Biochemist: A tyrosine sits on a helix, with arginines nearby, at this site on the protein component of bacterial ribonuclease P.

The target is: MLSRANRLTLGVDYRSVVRRGTRCAGAHTVTHIMARSDDDVRFGFIVSKAVGNAVVRNTVRRRLKAVCHEALAELDPGRDVVIRALNVSADADFATLRAEVLRCLRRGRA

The starting minibinder is: QLSREFEVKMDPFEGGGRSMLFVRITNYRGNQVEAVFEFDEDGNVKISKEEAREIIEEIAERLGVSIELAEEFLELIAEARREDQ

Predicted structure:
């Protein structure tokens, strides 16, 4: 489970990452990554009603959180990340979402 | 006339325990501006003076429009309300 310390909570932080972060679009998600001046790693999620009903949205959100929790062991520190679920994300299996998101998260190592 | 040249999407979502609005404006060439705002307790969009200035400048630059038209987009955003659906 993604801990509270690794979560974006403020709209200003979401806005900053979306506006200033590097954009990585996949078939089911758009990931924004912005460097921080400290070592913290925080994740935010945009899963709108266009994705589906509340059950579907909660499932998509939980899957993305699980991928981010896994990624914490391997990501370089000092990042704020926002992941937006596209409408079609509800149709993807977990492995597909996982591979796509991890590909984006790993691009910042170089 | 503006809707013929632009697509405006405004999607409410819940993030970090807060009610927020995702906004995307796309021109006919596919250039985009994306932004996030919070709703206040009354369901109105919260936009600070600094945020307003920043988004107006970004809209004008990235979408190739006048400052006056960028201000019209900001007014449209400010009119959004949190939906209960």
């Amino acid at each position: 489970m993604l801990s509270r310390a690794n979560r974006l909570t403020l709209g200003v932080d979401y806005r900053s990452v979306v506006r200033r972060g590097t954009r990585c679009a996949g078939a089911h998600t758009v990931t924004h990554i912005m460097a921080r001046s400290d070592d913290d790693v925080r994740f935010g999620f945009i899963v709108s009603k266009a994705v589906g009903n509340a059950v579907v949205r909660n499932t998509v959100r939980r899957r993305l959180k699980a991928v981010c929790h896994e990624a914490l062991a391997e990501l370089d520190p000092g990042r704020d990340v926002v992941i937006r679920a596209l409408n079609v994300s509800a149709d993807a299996d977990f492995a597909t979402l996982r591979a796509e998101v991890l590909r984006c998260l790993r691009r910042g190592r170089a | 006339q503006l809707s013929r040249e632009f697509e405006v999407k405004m999607d409410p979502f819940e993030g970090g325990g807060r009610s927020m609005l995702f906004v995307r404006i796309t021109n006919y060439r596919g250039n985009q501006v994306e932004a996030v705002f919070e709703f206040d307790e009354d369901g109105n969009v919260k936009i600070s003076k600094e945020e307003a200035r920043e988004i107006i400048e970004e809209i004008a630059e990235r979408l190739g429009v006048s400052i006056e038209l960028a201000e019209e987009f900001l007014e449209l955003i400010a009119e959004a309300r949190r939906e209960d659906q």

How do they meet?

Structural biologist: That tyrosine, target Tyr14, lies against Phe13, Met20 and Val36 on the binder's strands, while glutamates on a binder helix face target Arg15 and Arg19. All structures and outcomes here are computed rather than measured, so real binding may differ.

Biochemist: What comes of changing the binder's Phe13 to Trp, Gly16 to Ala, Glu34 to Ser and Glu38 to Asp?

Structural biologist: Predicted affinity is much lower. Trp13 reaches further, to target Val47 and Ser48, but Ser34 gives up salt bridges to target Arg23 and Arg84, and the shorter Asp38 loses the hydrogen bond to target Gly11's backbone. No single replacement can be blamed.

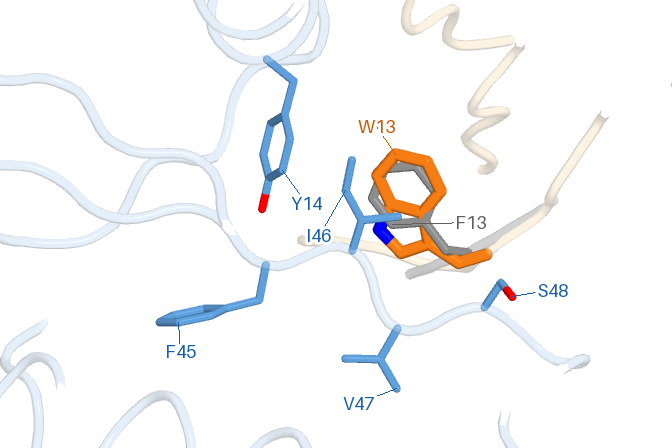
Phe13 to Trp near target Tyr14 and Ile46, with the old side chain gray, the new one orange and target residues blue. These views use one predicted model apiece and draw its polar contacts as dashes; the text counts only contacts that most of the models share.

Biochemist: And Glu34 to Leu, Ala35 to Val and Glu51 to Gln?

Structural biologist: They are predicted to be tolerated, without gain, so the parent sequence stays. Leu34 trades its salt bridges for nonpolar contact with target Val18, while Val35 meets target Arg15 and Gln51 leaves it.

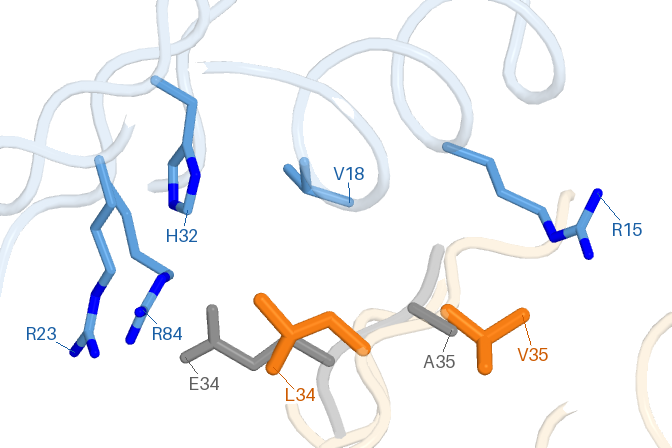
Glu34 to Leu and Ala35 to Val, with target Arg15, Val18 and Arg23.

Biochemist: What about Phe13 to Arg with Gln85 to Trp?

Structural biologist: That variant is far less likely to bind, by the model, and cannot be placed reliably. Putting a charge where a ring lay against target Tyr14 and Ile46 is the likelier cause, since binder Gln85 only grazes the target.

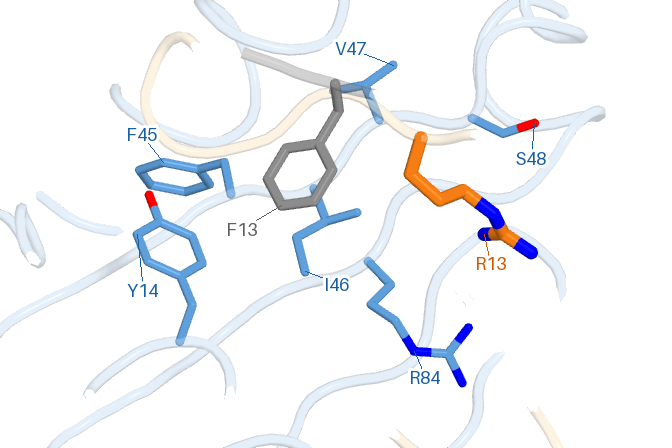
Phe13 to Arg, with target Tyr14, Phe45 and Ile46.

Biochemist: Met20 to Leu and Glu83 to Tyr?

Structural biologist: This is expected to be a much weaker binder. Branched Leu20 keeps target Tyr14 but misses Gly11, which binder Glu38 also releases. Binder position 83 is peripheral, so methionine's flexible reach may be what matters.

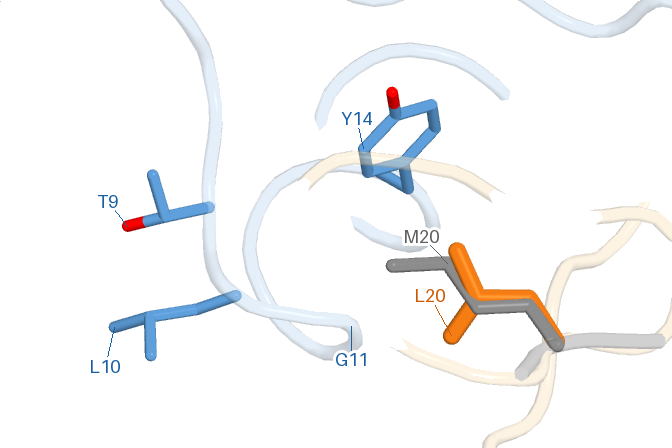
Met20 to Leu beside target Gly11 and Tyr14.

Biochemist: How does Glu34 to Leu fare with Glu51 to Asp?

Structural biologist: Predicted affinity is higher, and this becomes the parent sequence. Leu34 again meets target Val18, while Asp51 turns a simple contact with target Arg15 into a salt bridge. Leu34 brings no gain in its earlier combination, which hints that the charge pair helps.

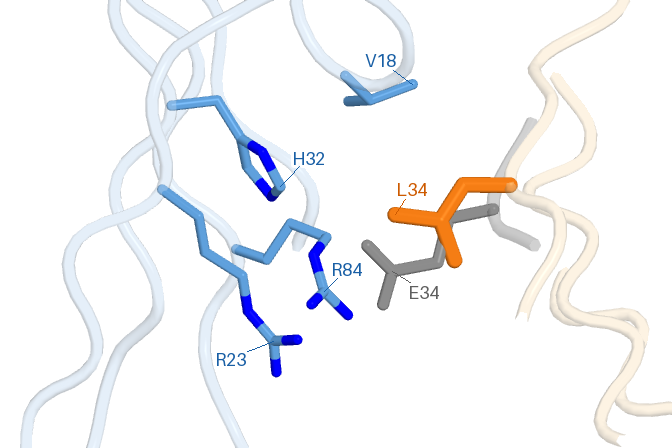
Glu34 to Leu among target Val18, Arg23, His32 and Arg84.

Biochemist: Then Leu34 to Tyr, Ala35 to Ser, Phe37 to Tyr and Arg62 to Lys?

Structural biologist: The set is predicted to be advantageous and is carried forward. Tyr34 keeps target Val18 and extends to Arg23, plausibly because a polar aromatic suits both neighbors. Ser35 settles against target Arg19, while Tyr37 and Lys62 make little or no contact.

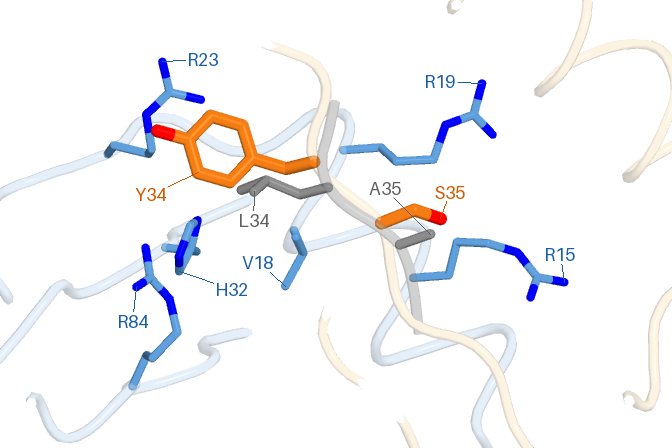
Leu34 to Tyr and Ala35 to Ser, with target Val18, Arg19 and Arg23.

Biochemist: What of Pro12 to Val, Arg24 to Gln and Ile55 to Leu?

Structural biologist: The variant is expected to be a stronger binder and takes over as the parent sequence. Gln24 removes a positive charge beside target Arg84, perhaps easing repulsion, although binder Lys9 now approaches it. Val12 and Leu55 only brush the target. Elsewhere, binder Tyr34 gains target His32, and binder Ser35 hydrogen-bonds to target Arg19.

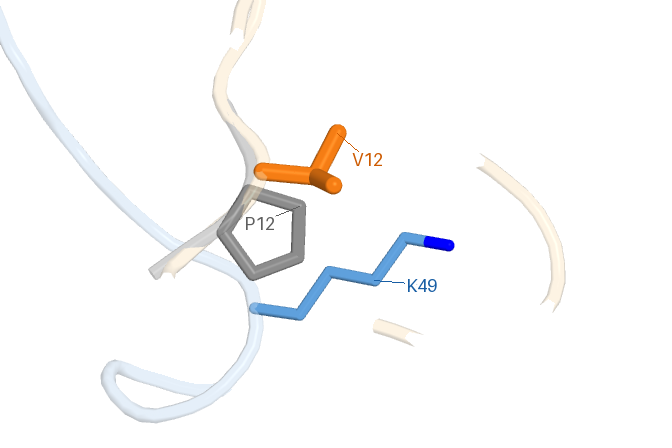
Pro12 to Val near target Lys49.

Biochemist: Gly16 to Asp, Met20 to Tyr and Glu38 to Gln?

Structural biologist: Predicted affinity is lower. Asp16 pairs with target Arg7, Tyr20 adds a hydrogen bond to target Thr9's backbone, and Gln38 still bonds to target Gly11, though less snugly seated. These mostly added contacts don't explain the decline.

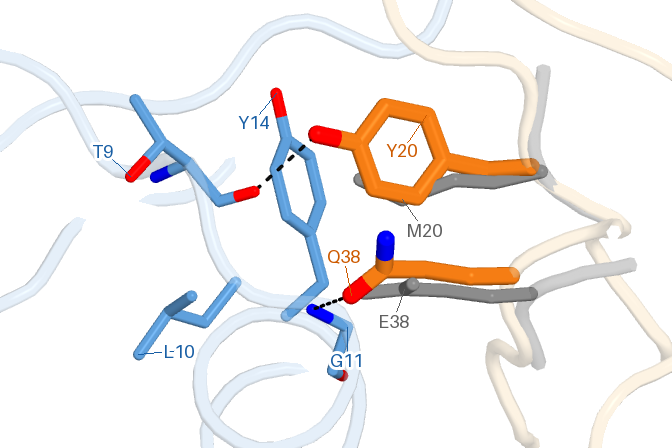
Met20 to Tyr and Glu38 to Gln, with target Thr9, Gly11 and Tyr14.

Biochemist: Suppose we take Gly15 to Arg, Tyr37 to Phe, Glu38 to Ile and Leu55 to Arg.

Structural biologist: By the model, binding is much less likely, and no dependable arrangement emerges. Isoleucine cannot make Glu38's hydrogen bond to target Gly11, and extra arginines may be repelled by this positive surface.

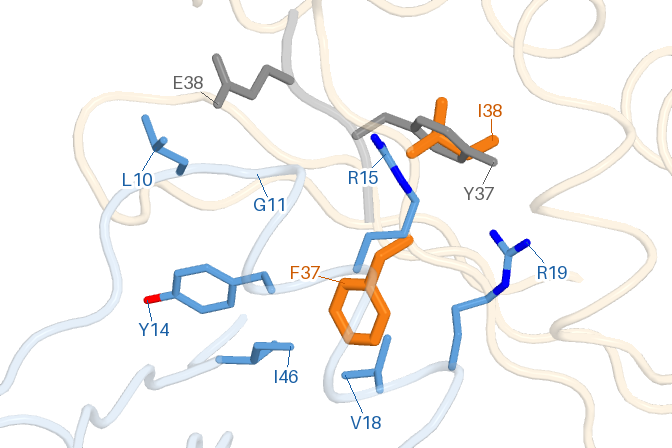
Glu38 to Ile and Tyr37 to Phe, laid onto the parent sequence's pose near target Gly11 and Arg15.

Biochemist: And Phe13 to Tyr, Arg18 to Met, Phe22 to Met and Asp51 to Asn?

Structural biologist: Together they are predicted to be very damaging. The binder shifts, with Tyr13 leaving target Tyr14 and Met22 leaving target Ile46. Met18 lacks arginine's hydrogen bond to target Thr9, and neutral Asn51 forfeits salt bridges to target Arg15 and Arg19.

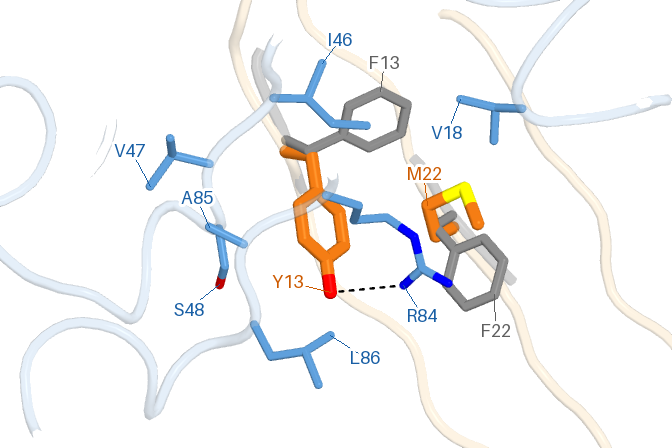
Phe13 to Tyr and Phe22 to Met near target Ile46 and Arg84, with the old binder laid onto the new pose.

Biochemist: What happens with Phe13 to Trp, Met20 to Leu and Tyr34 to Thr?

Structural biologist: Predicted affinity is far lower. Trp13 moves off target Tyr14 toward Val47 and Ser48, Leu20 again misses target Gly11, and little Thr34 keeps only target Val18. The larger ring's broader contact apparently cannot make up for these losses.

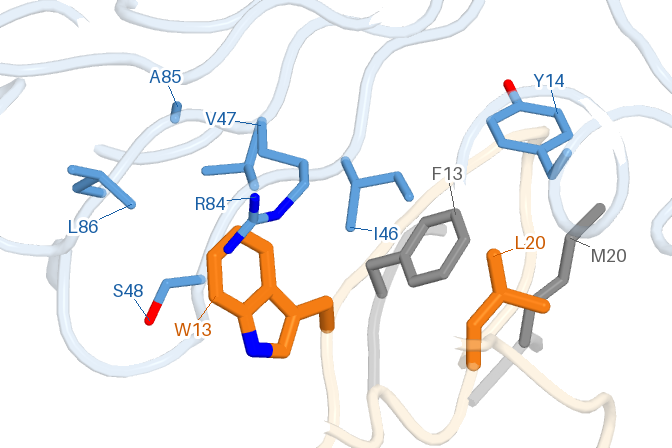
Phe13 to Trp and Met20 to Leu, with target Tyr14, Ile46 and Ser48.

Biochemist: Met20 to Arg, Val36 to Leu, Tyr37 to Phe and Glu38 to Gln?

Structural biologist: A much weaker binder is expected. Leu36 adds target Val18 and Ile46, but Arg20 abandons target Gly11 and Tyr14, bonding to Thr9's backbone in place of binder Arg18. Gln38 disengages too, so poorer coverage around target Gly11 may contribute.

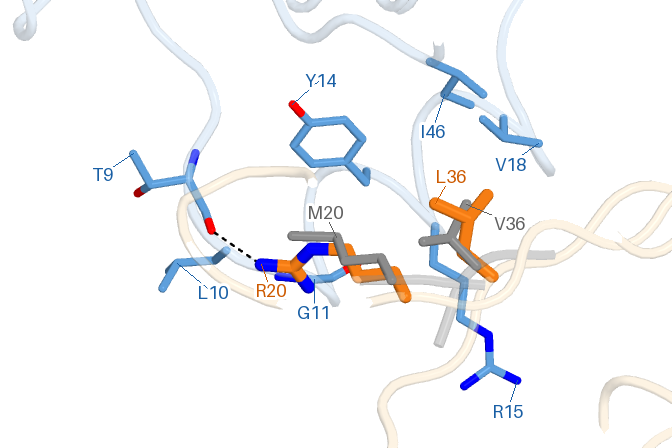
Val36 to Leu and Met20 to Arg, with target Thr9, Tyr14 and Val18.

Biochemist: How about Asp11 to Thr, Arg18 to Met, Phe22 to Ile and Tyr37 to Val?

Structural biologist: That combination is predicted to be very harmful. The binder moves, and its hydrogen bond to target Thr9 disappears. Ile22 loses target Ile46 and Val37 loses target Arg15, perhaps because they lack the reach of the rings.

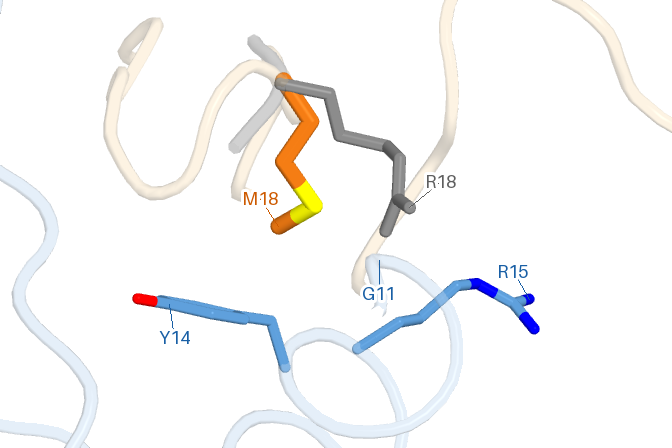
Arg18 to Met near target Gly11 and Tyr14, with the old binder laid onto the new pose.

Biochemist: Asp11 to Ala, Val12 to Tyr, Tyr34 to Gln and Glu54 to Gln?

Structural biologist: This variant is less likely to bind, by the model. Tyr12 gains a backbone hydrogen bond with target Lys49, but Ala11 nearly lets go of target Ser48, and Gln34 lacks the ring's contacts with target Arg23 and His32.

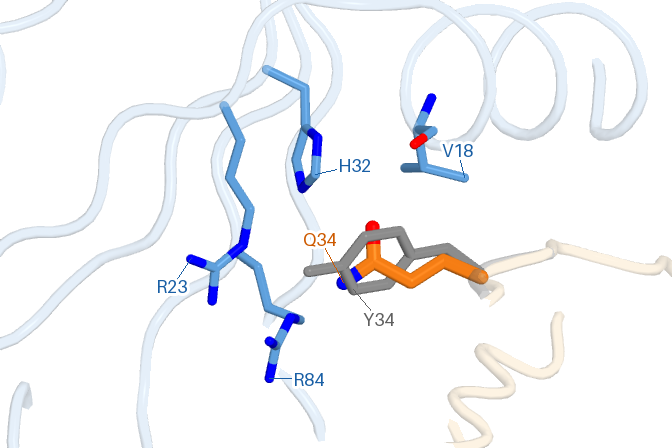
Tyr34 to Gln beside target Val18, Arg23 and His32.

Biochemist: What do Phe13 to Gln and Gln85 to Val do?

Structural biologist: They leave predicted affinity much lower. Gln13 stays by target Ile46 but loses Tyr14, and binder Met20 and Phe22 also shed contacts. With the binder's tail hardly involved, losing the phenyl ring is the probable cause.

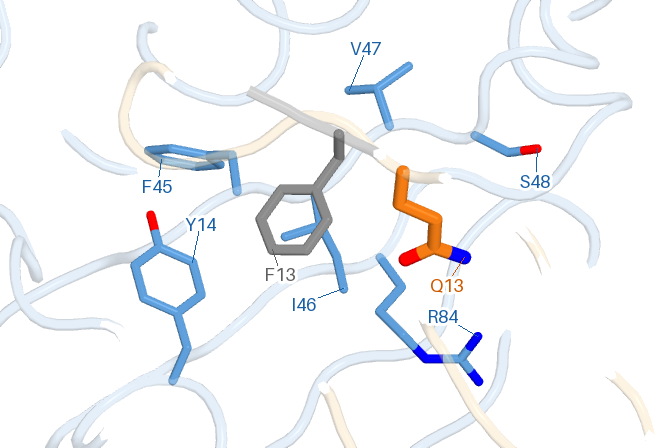
Phe13 to Gln, with target Tyr14, Ile46 and Val47.

Biochemist: And Tyr34 to Glu with Asp51 to Glu?

Structural biologist: The pair is predicted to be harmless but no better, so the parent sequence stands. Glu34 recovers salt bridges to target Arg23 and Arg84, which may offset the lost ring. Glu51 still pairs with target Arg15, though not Arg19.

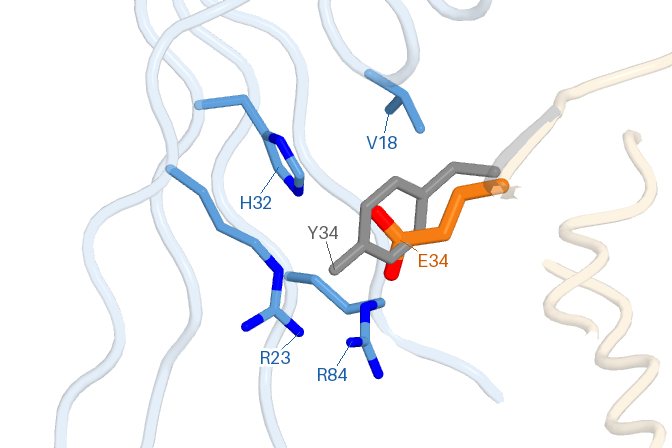
Tyr34 to Glu near target Val18, Arg23 and Arg84.

Biochemist: Ser35 to Asp, Val36 to Tyr and Leu55 to Gln?

Structural biologist: The model makes binding far less likely and finds no trustworthy placement. Val36 normally nestles against target Tyr14 and Arg15, so a bulky ring there may crowd the interface, though that replacement isn't isolated.

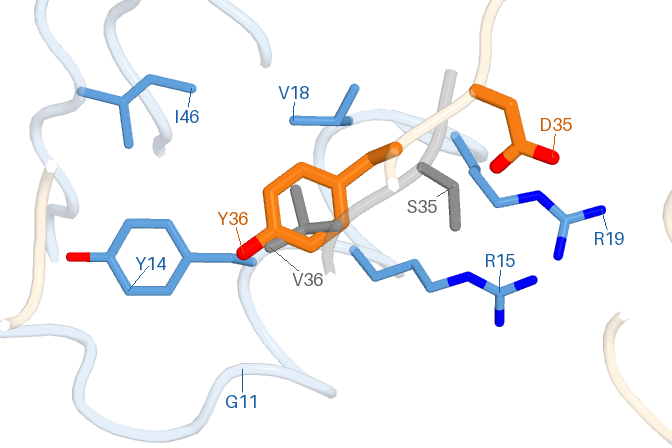
Val36 to Tyr and Ser35 to Asp, with target Tyr14, Arg15 and Arg19.

Biochemist: What about Gly16 to Asp, Arg18 to Lys, Tyr34 to Trp and Leu55 to Ile?

Structural biologist: It is expected to be a far weaker binder. Lys18 keeps the bond to target Thr9, and Asp16 pairs with target Arg7. Trp34 retains its neighbors but loses the hydrogen bond to target Arg23, as binder Ser35 does with target Arg19. These modest changes explain the drop only partly.

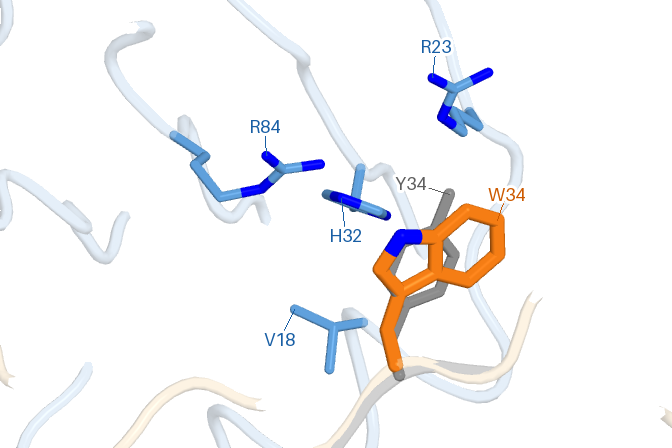
Tyr34 to Trp among target Val18, Arg23 and His32.

Biochemist: Tyr34 to His, Val36 to Leu and Glu38 to Lys?

Structural biologist: These are predicted to be strongly damaging. His34 holds only target Arg23, Leu36 spreads toward target Ile46, and Lys38 loses target Gly11. The binder shifts, taking its Phe13 off target Tyr14; added bulk and reversed charge could both contribute.

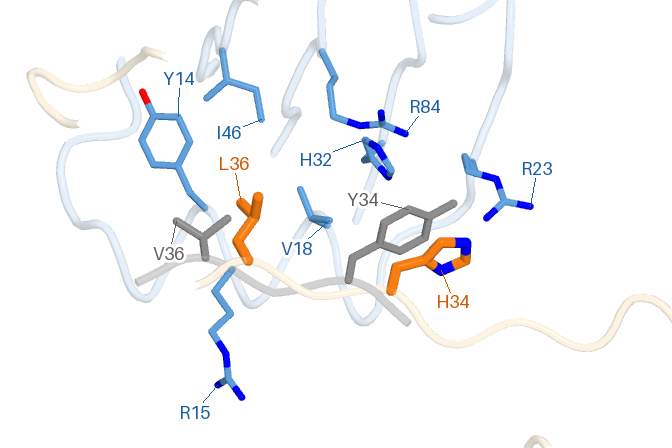
Val36 to Leu and Tyr34 to His, with target Tyr14, Arg23 and Ile46.

Biochemist: Which design comes out best overall?

Structural biologist: The one carrying Val12, Gln24, Tyr34, Ser35, Tyr37, Asp51, Leu55 and Lys62. Its predicted affinity is far higher than the starting design's, and its interface is modelled with confidence.

Its sequence is: QLSREFEVKMDVFEGGGRSMLFVQITNYRGNQVYSVYEFDEDGNVKISKEDARELIEEIAEKLGVSIELAEEFLELIAEARREDQ

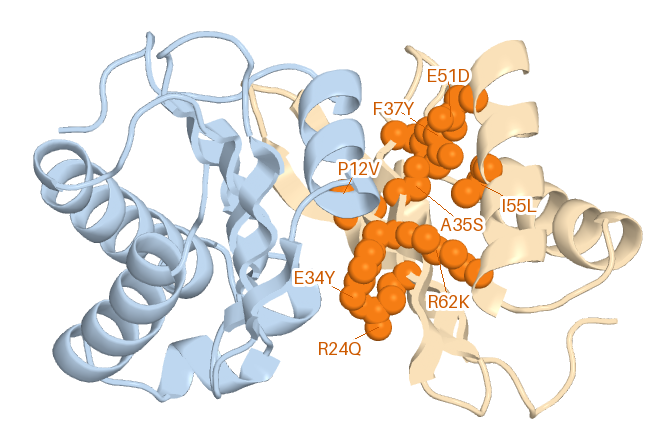
The whole final complex, with the target pale blue, the binder pale orange and side chains that differ from the start as orange spheres.

Biochemist: So what does this target want from a binder?

Structural biologist: The predictions favor a closely fitted nonpolar center over target Gly11, Tyr14 and Ile46: phenylalanines at binder positions 13 and 22, flexible methionine at 20 and compact valine at 36. Beside it, binder Arg18 and Glu38 hydrogen-bond to the target's backbone.

Toward target Arg15 and Arg19, they favor acids at binder positions 51 and 58, supported by Ser35 and Tyr37. Binder position 34 accepts tyrosine or glutamate, both able to engage target Arg23, and a neutral residue at binder position 24 seems preferable near target Arg84.

Because replacements come in groups, these individual preferences are inferences. Still, the predictions argue against resizing the central side chains or making them polar, removing the backbone hydrogen bonds, or adding positive charge opposite the target's arginines.